The starting design was a 69-residue minibinder modelled against the RCK N-terminal domain of YjbQ, a putative Na(+)/H(+) antiporter from Bacillus subtilis.

Target: KKTITFIGANQMTLPVTLELPEEEYDVRVVHVYQENAEEKLSESVFAVETISDYEHETLESLGIFETDILVVATGNEDMNADIALLAKDKGTERVIASVGSPEHEAALKEQGISIFSIL

Starting design: RKIRFEFANEEARRLFERITSDVRALLKAKSEEEVERLFEDMLKRYSSSQARQIVGFVRIVKGIREASQ

In silico complex, binder last:
């Protein structure tokens, strides 16, 4: 059974993470709470861990990088790239990151990190 | 993993159920043409940004599942 961790979720994307079969995946979803319309659903969802920040020390202390698959989608492209590169350095087997700029795409692909764009 | 939801209100629950329905349709899509059609229909209910976030995450989940085969 593979473990998959999502860094970042909101009311629009959380339902997608729930479509991963429980018999195949152990899914962990973490986010930093922010007051805006896109975050309203997460206030009461037990399946989502609210953490204090996306700082490297915080993520490391919570065992975030000890997952088979890591998806980085914080809503901040620079932060996504930084976390994804750190995860790869820490030995995370499969890292997927939300970036859109050519510079980030090139840097991440060079390190074997898959990319996707949230348009 | 056991998932329990406590929605803030009925509107939030209905939104969650609507998104879930759209997500499942996207997951069943067999072609990019079908995904495009579903996306265009979703623009009637969501902002462009919201619809793109949903589709993006669906593509990730599809890719994860396909790699496990």
């Amino acid at each position: 059974k593979k473990t998959i961790t999502f860094i970042g979720a909101n009311q629009m994307t959380l339902p997608v993470t729930l479509e991963l079969p429980e018999e195949e995946y152990d899914v962990r979803v973490v986010h930093v709470y922010q007051e805006n319309a896109e975050e309203k659903l997460s206030e009461s969802v037990f399946a989502v861990e609210t953490i204090s920040d996306y700082e490297h020390e915080t993520l490391e202390s919570l065992g975030i990088f000890e997952t088979d698959i890591l998806v980085v989608a914080t809503g901040n492209e620079d932060m996504n790239a930084d976390i994804a590169l750190l995860a790869k350095d820490k030995g995370t087997e499969r890292v997927i990151a939300s970036v859109g700029s050519p510079e980030h795409e090139a840097a991440l692909k060079e390190q074997g990190i898959s990319i996707f764009s949230i348009l | 993993r056991k998932i329990r939801f406590e929605f803030a209100n009925e509107e939030a629950r209905r939104l969650f159920e609507r998104i879930t329905s759209d997500v499942r349709a996207l997951l069943k899509a067999k072609s990019e043409e079908e995904v495009e059609r579903l996306f265009e229909d979703m623009l009637k209910r969501y902002s462009s940004s919201q619809a793109r976030q949903i589709v993006g995450f669906v593509r990730i989940v599809k890719g994860i599942r396909e790699a496990s085969q």

The binder's third helix laid Phe57, Ile60, Val61 and Ile64 across a hydrophobic target surface that included Val16, Val71, Ile96 and Phe116. Its first helix covered the target's Met12 and Pro15, and its Arg24 formed a salt bridge with target Glu19. Nothing here was made or tested; structures and outcomes alike are computed. Each mutant was built from the best binder so far, the parent.

The first mutant combined Arg1 to Asn, Glu6 to Arg, Thr20 to Ala and Phe57 to Met, and predicted binding worsened greatly. The Phe57 ring had nestled among the target's Phe6, Thr13, Val16, Thr17, Ala73 and Phe116, whereas methionine reached only target Met12 and Val16. The binder shifted as its N-terminal loop found new partners. Losing the ring may have loosened an anchor.

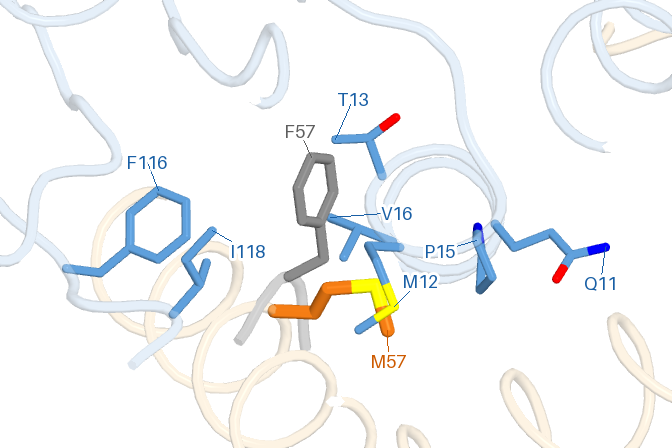
Phe57 to Met, with the old side chain gray, the new one orange, and target residues including Met12, Val16 and Phe116 blue. The close-ups each come from a single predicted structure, whose polar contacts are dashed; only those that persist from model to model count as bonds in the text.

The binder with Glu6 to Arg and Ile60 to Val was predicted to fall far short of the parent. In the loop, Arg6 formed a salt bridge with target Glu43, while the shorter Val60 lost target Val71. The binder moved, taking Ile19 and Gln50 away from target Met12.

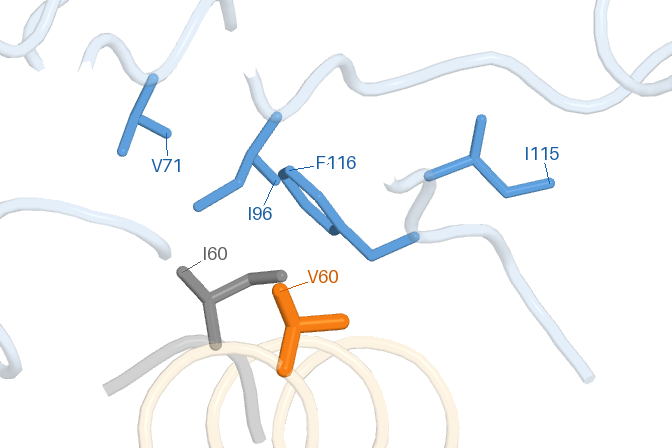
Ile60 to Val beside target Val71, Ile96 and Phe116.

Relative to the parent, Lys2 to Arg and Ile60 to Val made a far poorer predicted binder. Position 2, previously free, met target Phe46, and Val60 kept only target Ile96 as the pose changed. New loop contacts apparently could not repay losses along the helices.

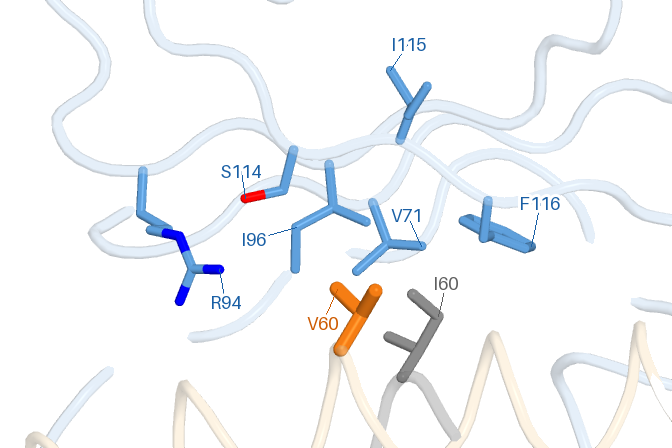
Ile60 to Val near target Val71, Arg94, Ile96 and Phe116.

Next came Arg4 to Leu, Phe16 to Thr, Ile19 to Asn and Arg24 to Asn: modelled binding dropped sharply, and the mutant could not be placed reliably. In the parent, Phe16 and Ile19 had covered target Pro15 and its neighbors. Small polar replacements probably stripped away that cover along with Arg24's salt bridge.

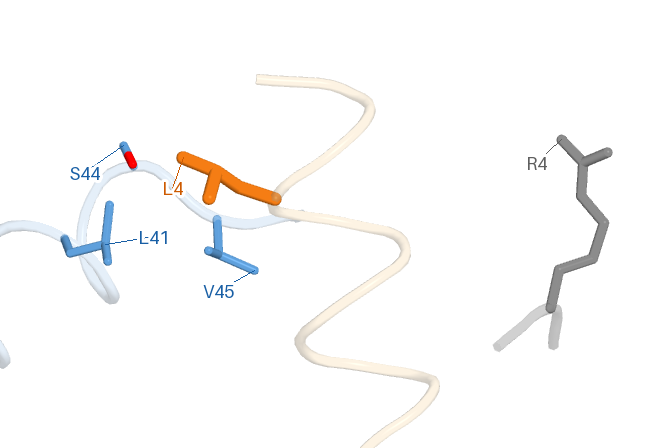
Arg4 to Leu near target Leu41, Ser44 and Val45, with the parent overlaid on the new pose.

A mutant carrying Arg1 to Asn, Leu27 to Ile, Phe57 to Met and Arg65 to Ile was expected to trail the parent badly. Ile27 still met target Glu19, but Ile65 lost target Pro21, and Met57 missed target Phe6, Thr13 and Ala73 in a shifted pose. Flexible methionine may fill this pocket less well than a flat ring.

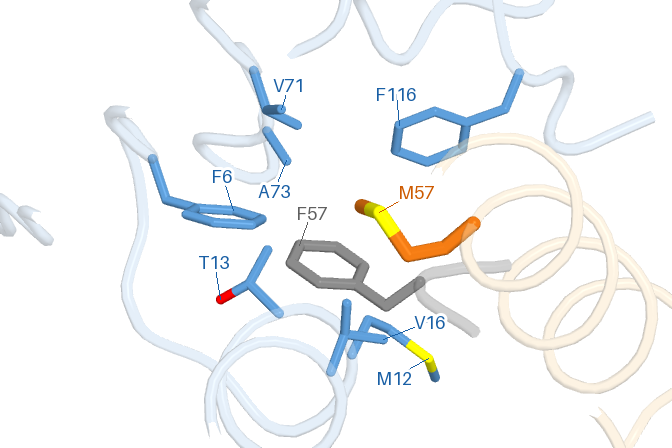
Phe57 to Met among target Phe6, Val16, Val71 and Phe116.

Compared with the parent, Arg1 to Glu and Glu6 to Leu gave a much weaker predicted binder, with no dependable placement. Both original loop residues had only grazed the target, so their contacts do not explain the loss.

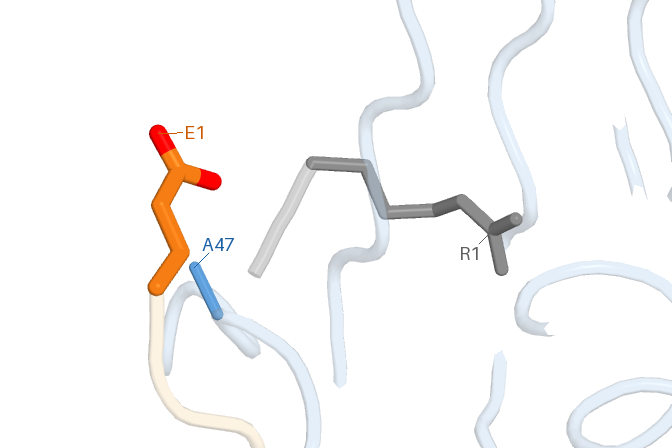
Arg1 to Glu near target Ala47, with the parent overlaid on the new pose.

With Lys2 to His and Ala12 to Glu, predicted binding improved. Position 2 had no lasting target contact before or after, and Glu12, on the first helix, merely brushed target Gln11. The contacts offer no clear reason for the gain. Both swaps were carried forward.

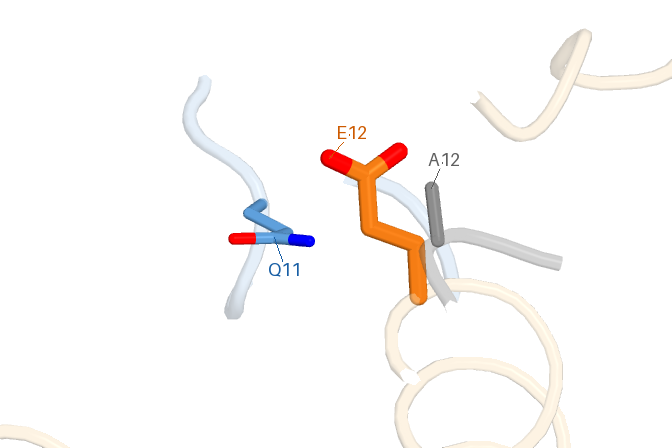
Ala12 to Glu beside target Gln11.

The binder with Ile60 to Val and Ser68 to Asn was predicted to outbind the parent slightly, and replaced it. Val60 touched target Val71, Ile96 and Phe116, so valine could fit here despite its earlier showings. Asn68 kept serine's hydrogen bond to target Tyr25 and added one to target Glu24, perhaps thanks to the amide's longer reach.

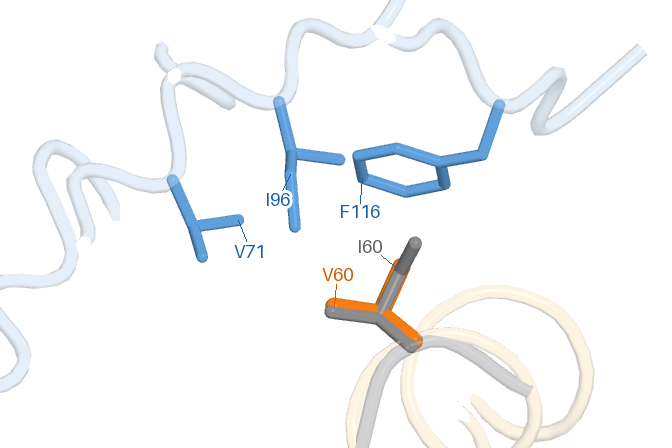
Ile60 to Val against target Val71, Ile96 and Phe116.

Against this parent, Arg1 to His and Arg65 to Val produced a far poorer binder in the prediction. Arg65 had rested against target Leu20 and Tyr25, and valine kept only the tyrosine. The binder shifted, pulling Ile3 and Phe5 off target Ala47. Arginine's long side chain may span this edge better than a short, branched one.

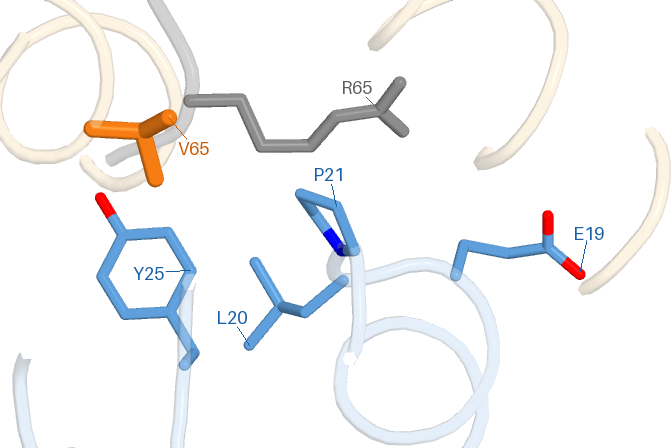
Arg65 to Val near target Leu20, Pro21 and Tyr25.

Glu6 to Arg was then paired with Gln50 to Glu, and computed binding fell steeply, leaving the pose uncertain. Glu6 had made a backbone hydrogen bond with target Ser44, and Gln50 had hydrogen-bonded to target Glu39. A negative charge at position 50 could repel that glutamate.

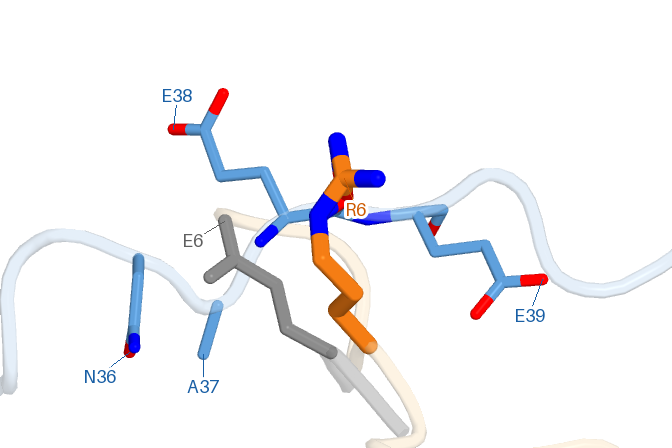
Glu6 to Arg near target Glu38 and Glu39, with the parent overlaid on the new pose.

The mutant with Glu6 to Arg, Thr20 to Ala, Gln50 to Glu and Phe57 to Met was predicted to underperform the parent. Arg6 and Ala20 only skimmed the surface. Glu50 stayed on target Met12 without the bond to target Glu39, and Met57 lost target Thr17 and Ala73. Either third-helix swap could have contributed.

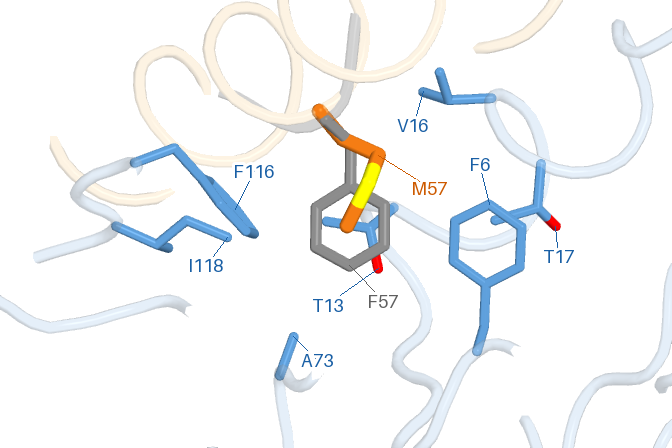
Phe57 to Met among target Phe6, Thr17, Ala73 and Phe116.

Relative to the parent, Arg1 to Tyr and Ile64 to Ala made a much worse modelled binder, without a convincing pose. Ile64 had filled a patch formed by target Ile4, Tyr25, Ile69 and Ile96, which alanine's methyl group is probably too small to cover.

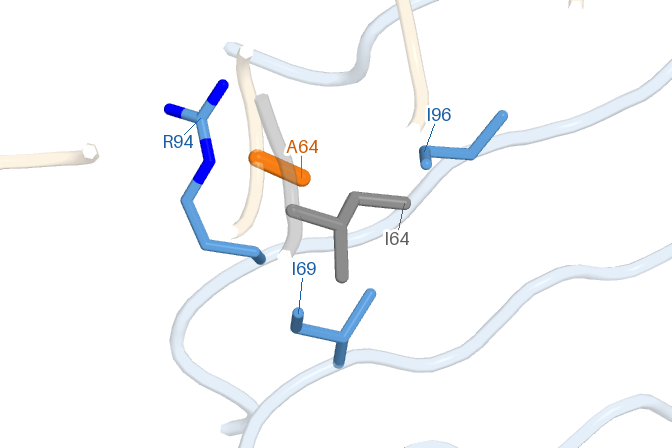
Ile64 to Ala near target Ile69 and Ile96, with the parent overlaid on the new pose.

For Arg1 to Lys, Arg4 to Val, Arg24 to Tyr and Gln50 to Ile, the prediction was a large loss of binding. No reliable pose emerged. Tyrosine cannot reproduce Arg24's salt bridge to target Glu19, nor isoleucine Gln50's hydrogen bond to target Glu39, which may account for some of the damage.

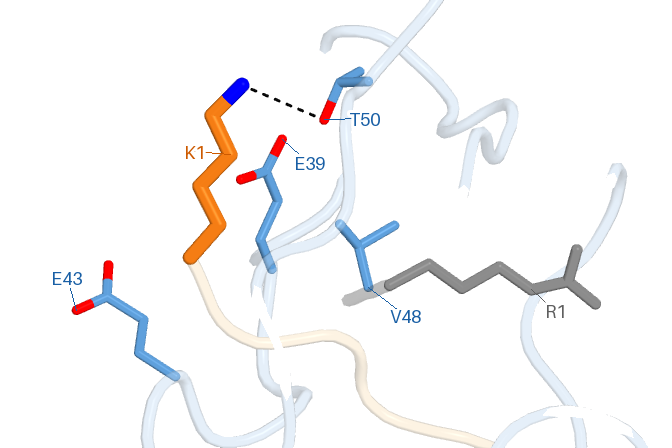
Arg1 to Lys near target Glu39 and Glu43, with the parent overlaid on the new pose.

A binder bearing Glu6 to Trp, Phe16 to Tyr, Phe57 to Ser and Val60 to Tyr was expected to lag far behind the parent, and its placement was doubtful. Serine likely left the Phe57 pocket empty, while tyrosine may have crowded the space valine had occupied against target Val71, Ile96 and Phe116.

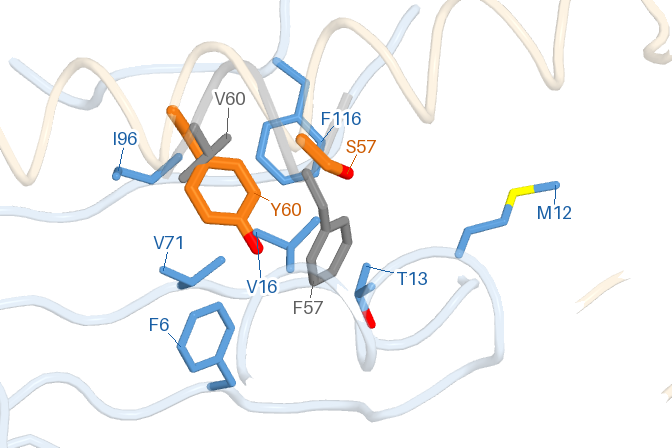
Phe57 to Ser and Val60 to Tyr among target Phe6, Val71, Ile96 and Phe116.

Set against the parent, Arg1 to Met and Glu12 to Ala yielded a poorer predicted binder. Met1 gained contact with target Val27, but Phe5 left target Leu14 and Ala47, and Gln50 lost its bond to target Glu39. Position 12 hardly touched the target in either form, so its role remained unclear.

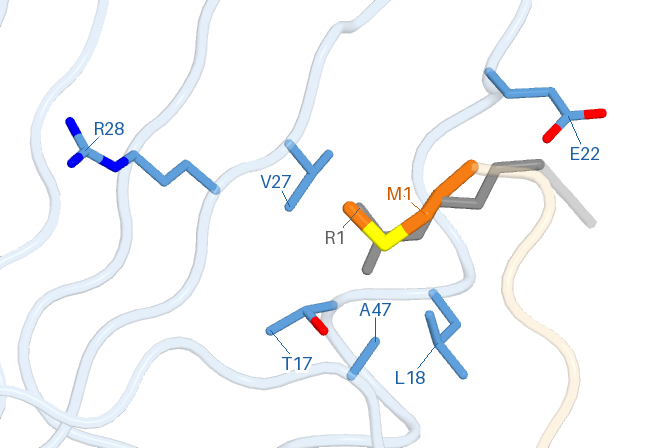
Arg1 to Met near target Glu22 and Val27.

After Ile3 to Trp, Ile19 to Met, Arg24 to Lys and Gly56 to Pro, modelled binding worsened severely, with no trustworthy pose. Proline may have distorted the third helix right beside Phe57, and tryptophan may have been too bulky for Ile3's spot against target Leu18 and Ala47.

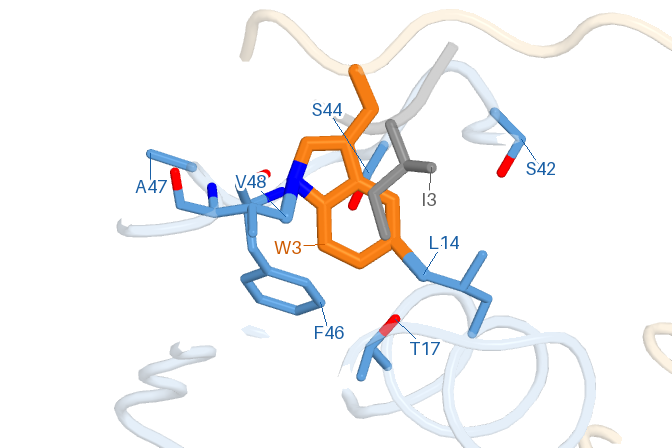
Ile3 to Trp near target Phe46 and Ala47, with the parent overlaid on the new pose.

The binder with Leu15 to Ser and Arg52 to Leu was predicted to roughly match the parent, and was not kept. Ser15 traded packing against target Gln11 for a hydrogen bond to it. Leu52 gave up arginine's bond to the backbone of target Leu119 and leaned on target Ile118. These exchanges may have balanced out.

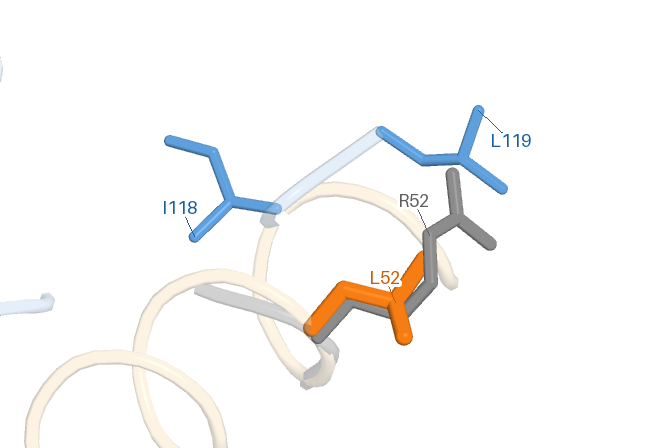
Arg52 to Leu beside target Ile118 and Leu119.

Relative to the parent, Phe5 to Val, Glu6 to Arg, Thr20 to Ala and Val23 to Ala made a better predicted binder, and all were kept. Val5 surrendered most of phenylalanine's packing, but Arg6 settled on target Phe46. The unchanged Arg4 gained a salt bridge to target Glu22 and a backbone hydrogen bond with target Ala47. Ala20 remained peripheral, and Ala23 still met target Val16. A reseated loop may explain the gain, though no single swap can take the credit.

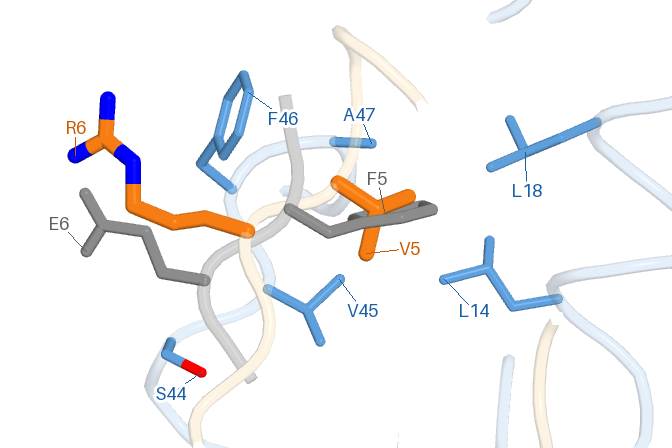
Phe5 to Val and Glu6 to Arg near target Leu18, Val45, Phe46 and Ala47.

That mutant was the best overall, with a confidently modelled interface and far better predicted binding than the start. Its accumulated changes were His2, Val5, Arg6, Glu12, Ala20, Ala23, Val60 and Asn68.

Final design: RHIRVRFANEEERRLFERIASDARALLKAKSEEEVERLFEDMLKRYSSSQARQIVGFVRVVKGIREANQ

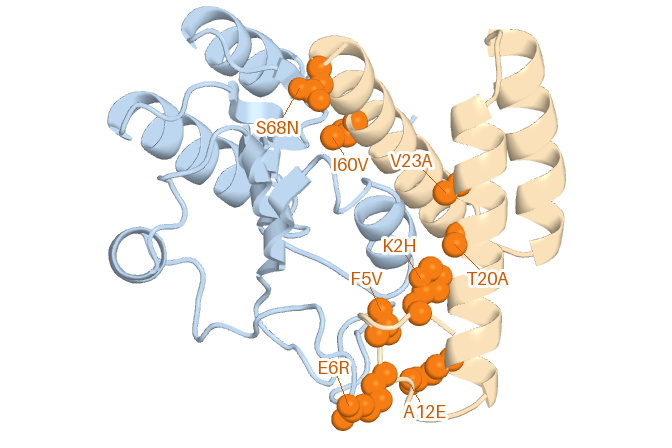
The final complex, with the target pale blue, the binder pale orange and side chains that differ from the start as orange spheres.

For this target, the predictions favor a binder whose third helix presents a hydrophobic face: an aromatic ring at 57, compact aliphatic side chains at 60 and 61, and isoleucine at 64. Around that face they favor neutral Gln50, long Arg65 and a hydrogen-bonding residue at 68. On the first helix, they favor hydrophobic side chains at 16 and 19 and Arg24 opposite target Glu19, while alanine suffices at 20 and 23. The loop fared best with Arg4 and Arg6 lying along the target.

Because swaps always came in groups, the warnings are inferences. The predictions argue against shrinking the binder's Phe57 or Ile64, making the first helix's hydrophobic face polar, putting proline in the third helix, or replacing Arg24 or Gln50. Every mutant that replaced Arg1 also had weaker predicted binding, although that residue's sparse contacts do not say why.